The surface covered by this 94-residue minibinder is mostly helical, with a few loop residues, and mixes hydrophobic side chains with small, polar and charged ones. It belongs to a Rap1a immunity protein domain-containing protein from Morganellaceae.

Target sequence: MKKLLLLLLIPMPLFAQNYLWDGNSVHEYSQARERLMNDTLLDANDVVKSGMYSGYIAGTFDLGSGILFCPPRSVTLNQAMDVAAKHLKNSPEARNKQASHQVVDSFISAWPCPKK

Starting binder: SAEEPVKSMSPEQLSIFFRGLVQMLAEQFGVDLIEPAEKLATPGATDEDIKAFIERSKALAKKYAAEGTEDGKKIVLILEQIILALQEMLKARQ

This is the structural model for those sequences.
């Protein structure tokens, strides 16, 4: 290896991540919600993970509605959570990517905005 | 063990988590704390507002524990996590 190439191998710091979770994390939290709703009461950690999922979906839905995707007013939080959970379950190859991108993609698929 | 995830959360994570628990209570169990919780999400929220929500949550937890239903048990677990999240929010504001 030439001396110049060795100098170019100085490690650069990764940029600070601009997101809290990847798709693997939000998928696990969606599964914890399913366990909680199926009367698996004994695990308080599933309450924690379900709360994280619910808050993440609510925040992403409110931010993107009318901008990135166009849900009818009748869409509930439960429905949005189910839509995102289905996408994450069916897209294991994308779970290592940013969680918000996976959730937004699911909402765009479900509720595309009219073309302008 | 349930306390450890909450204690490791950043203030932003605590806020998302708290909102998620309040939404779950309302949507899944019909326990509506949305309006007082929205007051805590504003920049003007005080430590006294947080403490008042903690006391309200404790009172609700006693009510649902006394019912002894399966839904009541789940509601109590959620309220306990709300209390923990709010206690950590108070610490973070110190």
């Amino acid at each position: 290896m030439k001396k110049l190439l060795l100098l170019l191998l100085i490690p650069m710091p990764l940029f600070a991540q601009n997101y809290l979770w990847d798709g693997n994390s939000v998928h696990e939290y969606s599964q914890a919600r399913e366990r909680l709703m199926n009367d698996t009461l004994l695990d308080a950690n599933d309450v924690v993970k379900s709360g994280m999922y619910s808050g993440y979906i609510a925040g992403t839905f409110d931010l993107g509605s009318g901008i990135l995707f166009c849900p009818p007013r009748s869409v509930t939080l439960n429905q949005a959570m189910d839509v995102a959970a289905k996408h994450l379950k069916n897209s294991p190859e994308a779970r290592n990517k940013q969680a918000s991108h996976q959730v937004v993609d699911s909402f765009i698929s479900a509720w595309p905005c009219p073309k302008k | 063990s349930a306390e450890e995830p909450v204690k490791s959360m950043s203030p932003e994570q605590l806020s998302i988590f708290f909102r998620g628990l309040v939404q779950m209570l309302a949507e899944q169990f019909g326990v509506d704390l949305i309006e007082p919780a929205e007051k805590l999400a504003t920049p003007g929220a005080t430590d006294e507002d947080i403490k008042a929500f903690i006391e309200r949550s404790k009172a609700l937890a006693k009510k649902y524990a006394a019912e002894g239903t399966e839904d009541g048990k789940k509601i109590v677990l959620i309220l306990e996590q709300i209390i923990l999240a709010l206690q950590e929010m108070l610490k973070a504001r110190q």

All structures and effects below came from comparing computational predictions, and none was measured. Each design was made from the best one so far, called the reference, and ranked against it. The first reference was the starting binder, which could not be placed on the target with confidence.

With K74W applied in binder helix 5, predicted binding was reduced. Neither the lysine nor the tryptophan version had a reliable pose, so contacts could not explain the difference. The starting binder remained the reference.

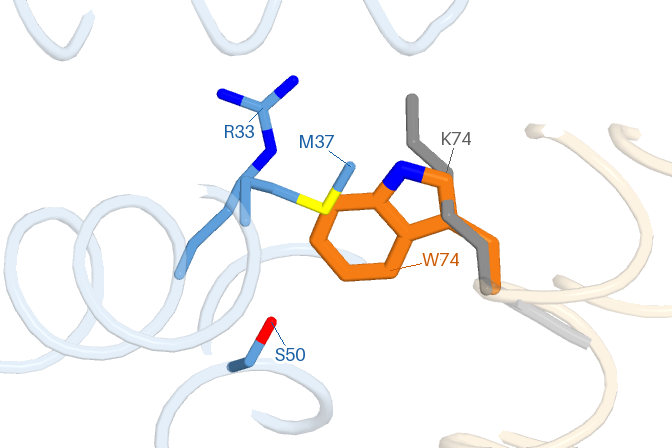
K74W near target Arg33, Met37 and Ser50, with the old binder laid onto the new pose; close-ups show the old side chain in gray, the new one in orange and target residues in blue. The close-ups each come from a single predicted structure, whose polar contacts are dashed; the text counts only contacts that most of the models share.

Carrying F17L in helix 2, the binder was predicted to be far stronger than the reference. It now took up a defined position, with Leu17 against target Val48, Gly51 and Met52. A glycine leaves a shallow hollow in a helix surface, and leucine probably fitted this one better than a rigid phenyl ring. This design became the reference.

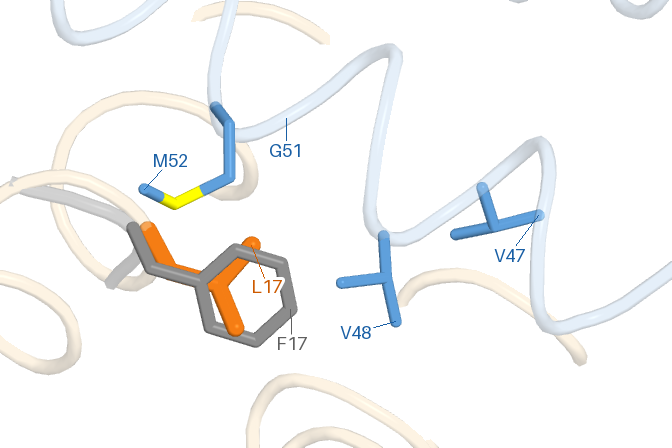
F17L with target Val47, Val48, Gly51 and Met52.

The expected effect of Q28N on affinity was beneficial. Like the glutamine, Asn28 in helix 2 lay against target Met37 and hydrogen-bonded to target Asn78, while binder Leu77 lost its contact with target Ala44. The shorter amide may have been easier to hold in place, although the contacts showed no clear cause. Q28N was carried forward.

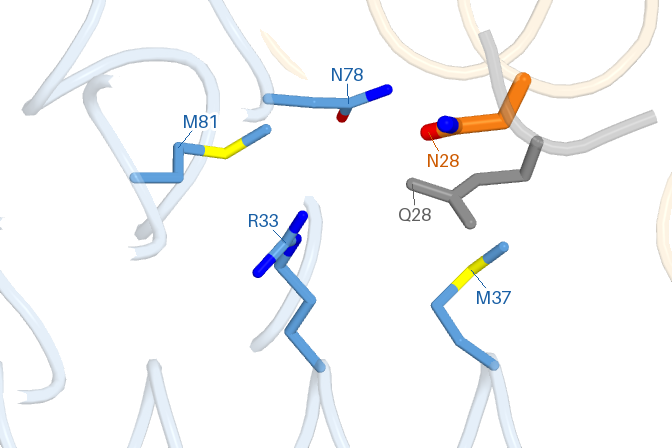
Q28N with target Arg33, Met37, Asn78 and Met81.

The computed verdict on R19F was reduced binding. Arg19 in helix 2 had rested on target Ala58, whereas the phenylalanine found no consistent partner. The ring presumably could not reproduce the reach of the long, flexible, charged side chain, and arginine stayed.

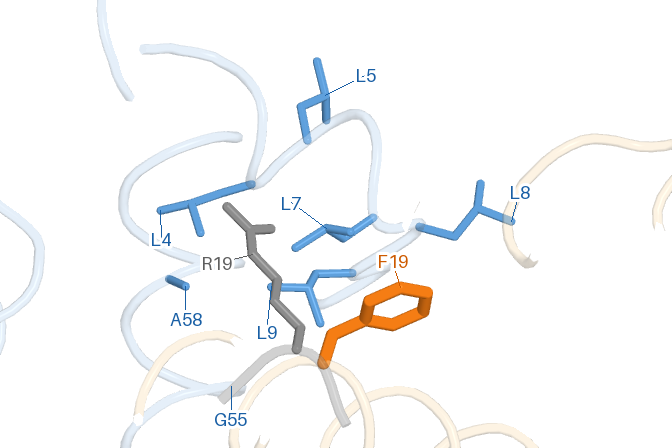
R19F with target Gly55, Ala58 and leucines near the target's N-terminus.

With I78L applied, modelled binding was essentially maintained. Both isomers touched target Val47 from helix 5, suggesting that this hydrophobic contact was indifferent to where the side chain branched. The reference kept Ile78.

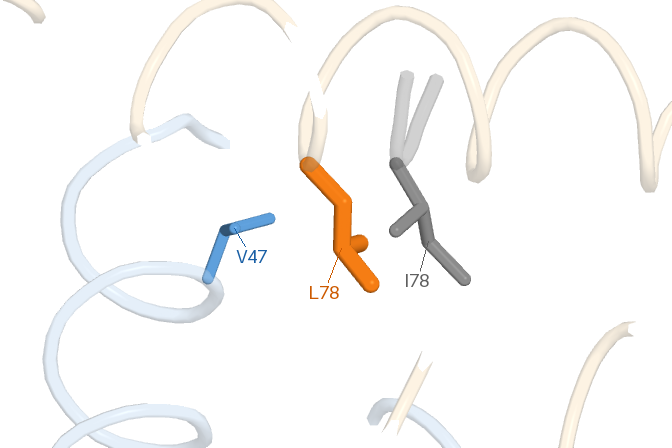
I78L beside target Val47.

The design carrying Q13E was predicted to bind more strongly than the reference. Gln13 in helix 2 had only grazed target Trp21. Glu13 settled against target Leu20, Trp21 and Met52 and made a hydrogen bond to Trp21. A carboxylate is a good acceptor for an indole NH, and that bond may have held the rest of the side chain against its nonpolar neighbours. Q13E joined F17L and Q28N in the reference.

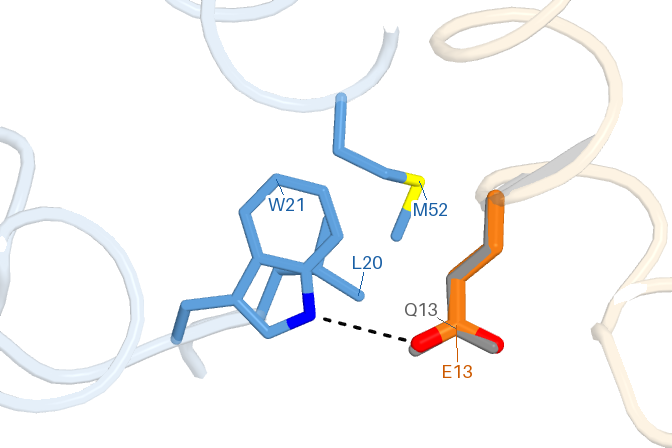
Q13E with target Leu20, Trp21 and Met52.

For E13L, the predicted effect on affinity was detrimental. Leucine still touched target Trp21 and Met52, but gave up Leu20 and the hydrogen bond. Binder Ile16 also came away from target Trp21 and Tyr56. Hydrophobic contact alone apparently could not replace the polar anchor, so Glu13 was retained.

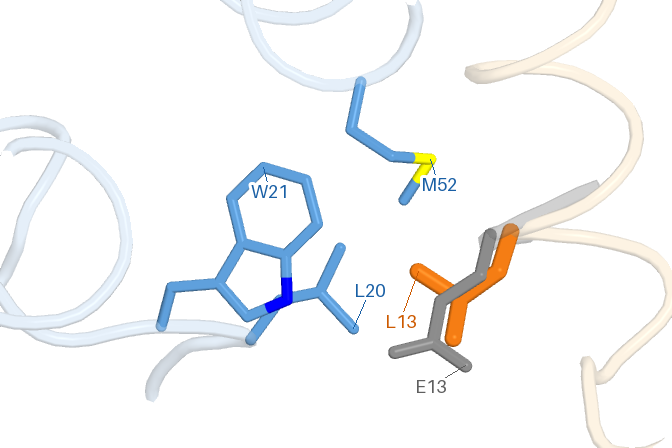
E13L with target Leu20, Trp21 and Met52.

The verdict on E13Y/E27F/K74Y was greatly reduced predicted binding, and no trustworthy pose remained. In the reference, all three binder residues had made hydrogen bonds: Glu13 to target Trp21, Glu27 to the backbone of target Asn78, and Lys74 to the backbone of target Leu36. Aromatic replacements may have disrupted these, but no single substitution could be blamed. None was kept.

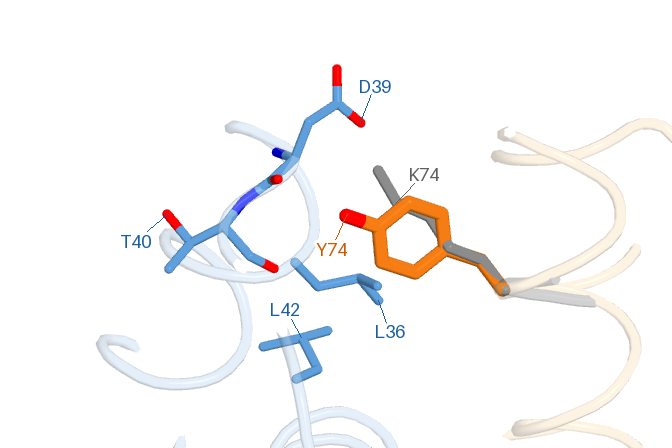
K74Y from the triple variant, laid onto the earlier design's pose, with target Leu36, Asp39, Thr40 and Leu42.

With E12V applied in helix 2, binding was expected to stay about the same. Valine leaned on target Leu20 just as glutamate had, so the charge here seemed to matter little. The reference was unchanged.

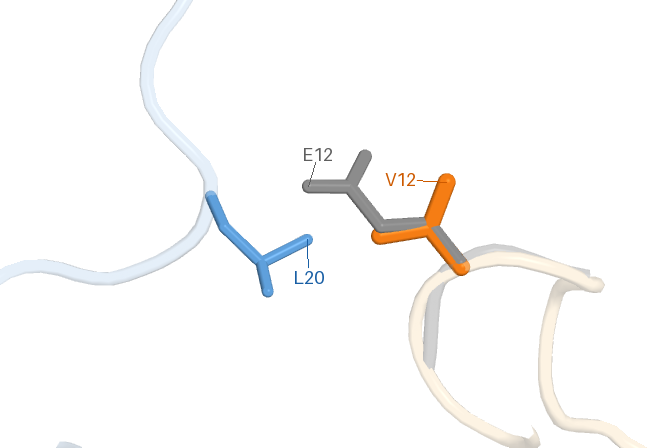
E12V beside target Leu20.

Carrying L17N, the binder was modelled as far weaker than the reference. Asn17 hydrogen-bonded to the backbone of target Val48 and still touched Met52, but leucine's packing against Val48 and Gly51 was gone. The new bond probably did not repay the cost of stripping water from an amide in a nonpolar site. Leu17 stayed.

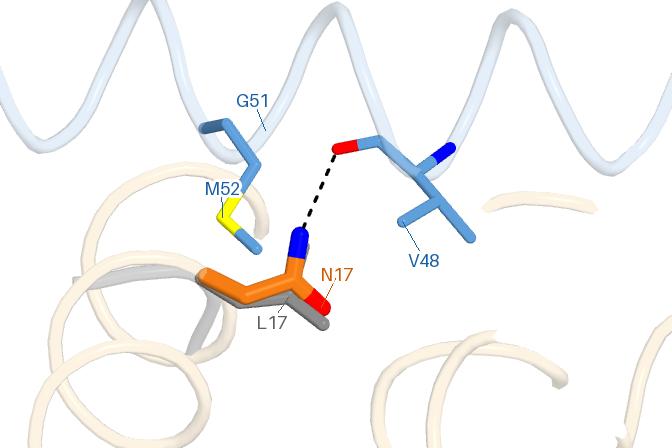
L17N with target Val48, Gly51 and Met52.

From L17M, no appreciable effect on affinity was expected. Methionine, also nonpolar and flexible, covered the same target Val48, Gly51 and Met52. Binder Pro5 gained contact with target Ala44 and Asn45, and binder Met9 with target Val48. Meanwhile, binder Glu27 lost its bond to the target Asn78 backbone, and binder Leu77 left target Val47. These shifts may have cancelled out, and the substitution was not adopted.

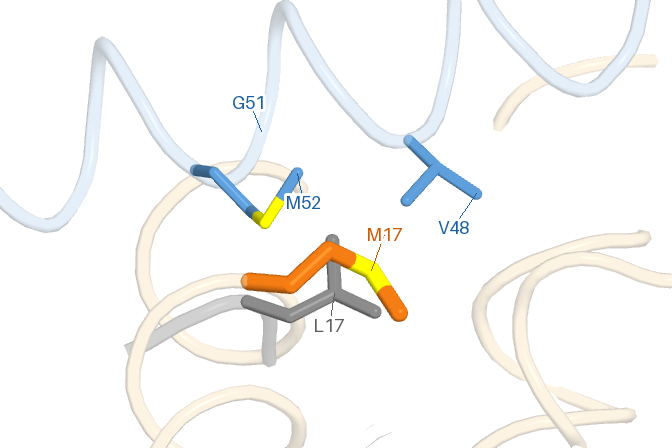
L17M with target Val48, Gly51 and Met52.

The computed verdict on L17Q/G20T/N28V was sharply reduced binding, with the binder no longer reliably placed. Glutamine brought an amide to Leu17's nonpolar site, threonine added bulk where the binder's Gly20 backbone had bonded to target Ser54, and valine could not repeat Asn28's side-chain bond to target Asn78. Any of these could have contributed, and the set was dropped.

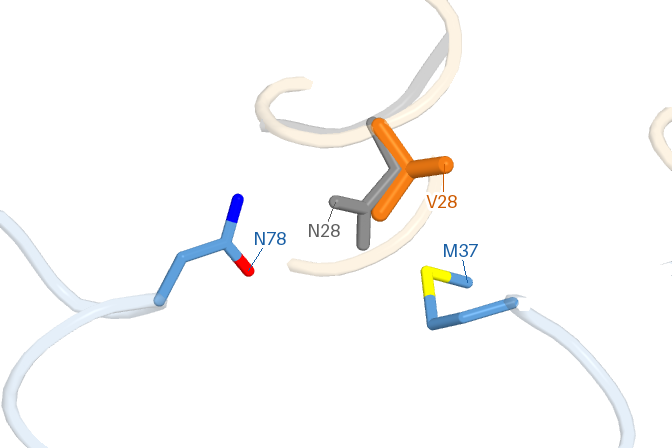
N28V from the triple variant, laid onto the earlier design's pose, with target Met37 and Asn78.

With E13D applied, predicted binding was reduced. Aspartate preserved the charge, the hydrogen bond to target Trp21 and the contact with Met52, but no longer packed against Leu20 or Trp21. Binder Leu21 also lost target Val47. Taken with the glutamine and leucine versions, this suggested that position 13 needed both the carboxylate and glutamate's extra methylene. The reference kept Glu13.

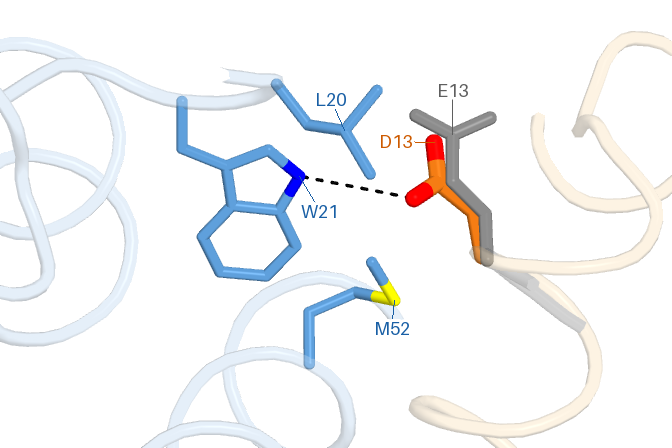
E13D with target Leu20, Trp21 and Met52.

Carrying L17W, the design was predicted to be a much weaker binder than the reference. Tryptophan reached target Val48, Gly51 and Met52 and added a hydrogen bond to the Val48 backbone, yet binder Leu21 lost its contact with target Val47. As with phenylalanine, a large ring may have kept helix 2 from seating properly. Leucine was retained.

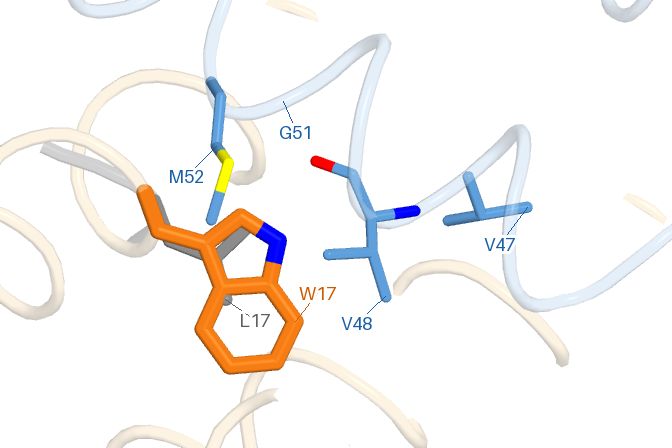
L17W with target Val47, Val48, Gly51 and Met52.

The modelled effect of L17A on affinity was negligible. Alanine only brushed target Val48, Gly51 and Met52, and binder Leu77 and Ile78 both lost target Val47. In exchange, binder Pro5 met target Ala44 and Asn45, and binder Met9 met target Val48. Leu17 stayed in the reference, but the site seemed to tolerate underfilling much better than aromatic bulk or polarity.

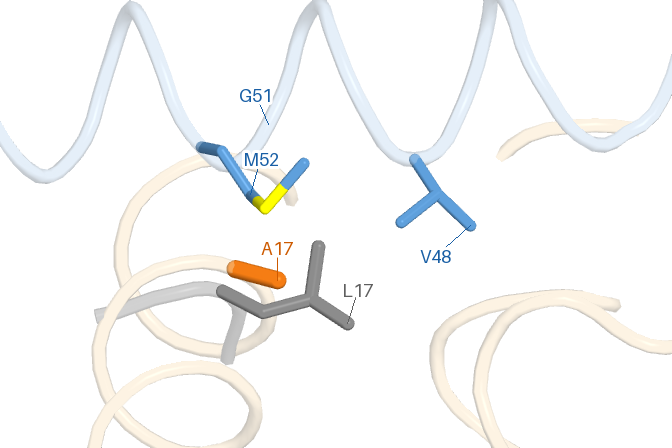
L17A with target Val48, Gly51 and Met52.

For E13R/E27Y/Q81E, the verdict was a large loss of predicted binding, without a dependable pose. The design reversed the charge beside target Trp21, replaced the glutamate that had bonded to the target Asn78 backbone, and put a charge where binder Gln81 had lain on target Val47 and Val48. Their separate effects could not be resolved, and all were discarded.

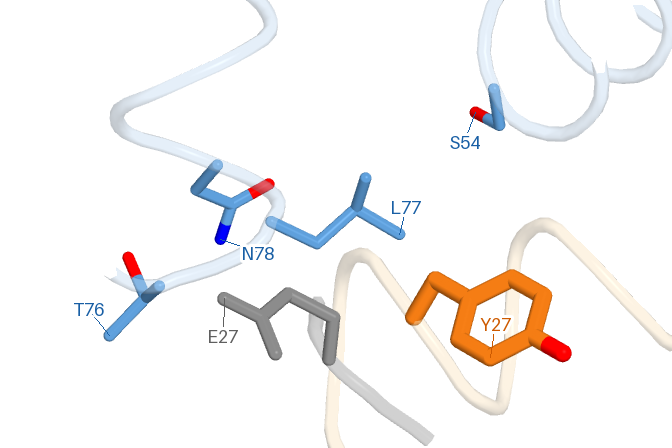
E27Y from the triple variant, laid onto the earlier design's pose, with target Ser54, Thr76, Leu77 and Asn78.

With P5M/Q23E/L77E applied, predicted binding was enhanced. In helix 1, Pro5 had hardly reached target Asn45, whereas Met5 lay across Asn45, Val48 and Lys49. Binder Glu23 kept the glutamine's contact with target Leu77. In helix 5, the binder's own Leu77 had touched target Val47, and Glu77 extended this to Leu42 and Ala44. The backbone of binder Ala2 also gained a hydrogen bond to target Asn45, and binder Val6 reached target Val48. Closer engagement of helix 1 was a plausible cause, though no substitution was tested alone. All three were carried forward.

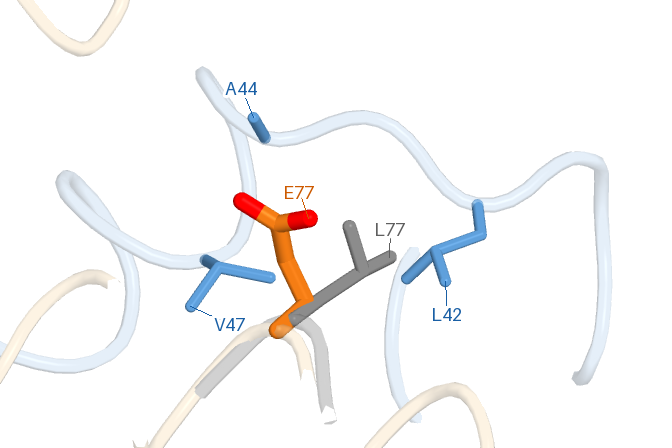
L77E from the triple variant, with target Leu42, Ala44 and Val47.

That design, P5M/Q13E/F17L/Q23E/Q28N/L77E relative to the start, was the best overall. It ranked far above the starting binder and had a confidently predicted interface.

Its sequence: SAEEMVKSMSPEELSILFRGLVEMLAENFGVDLIEPAEKLATPGATDEDIKAFIERSKALAKKYAAEGTEDGKKIVEILEQIILALQEMLKARQ

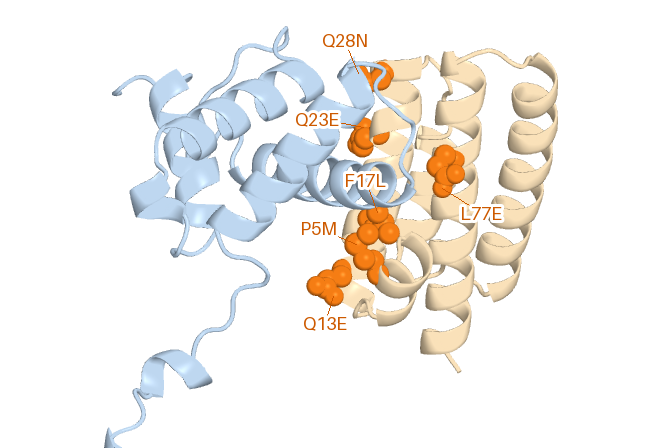
The whole final complex, with the target in pale blue, the binder in pale orange and side chains that differ from the start as orange spheres.

For a binder to this surface, the predictions favored an interface built on helix 2. Position 17, facing target Val48, Gly51 and Met52, did best with a nonpolar, nonaromatic side chain, with leucine, methionine and alanine about equal. Position 13 favored glutamate, which both bonded to target Trp21 and packed around it. Asparagine was preferred to glutamine at 28, beside target Met37 and Asn78. Arginine was preferred to phenylalanine at 19, and in the final model it formed a salt bridge with target Asp62.

Helices 1 and 5 added coverage around target Ala44, Val47 and Val48, with binder Met5, Glu23 and Glu77 supported only as a set. Binder Lys74 ended up paired with target Asp39, while position 78 accepted either isoleucine or leucine, and position 12 either glutamate or valine. The predictions argued against aromatic rings or asparagine at 17, a shorter or uncharged residue at 13, and tryptophan at 74. They also disfavored every combination that replaced several of the binder's hydrogen-bonding residues at once.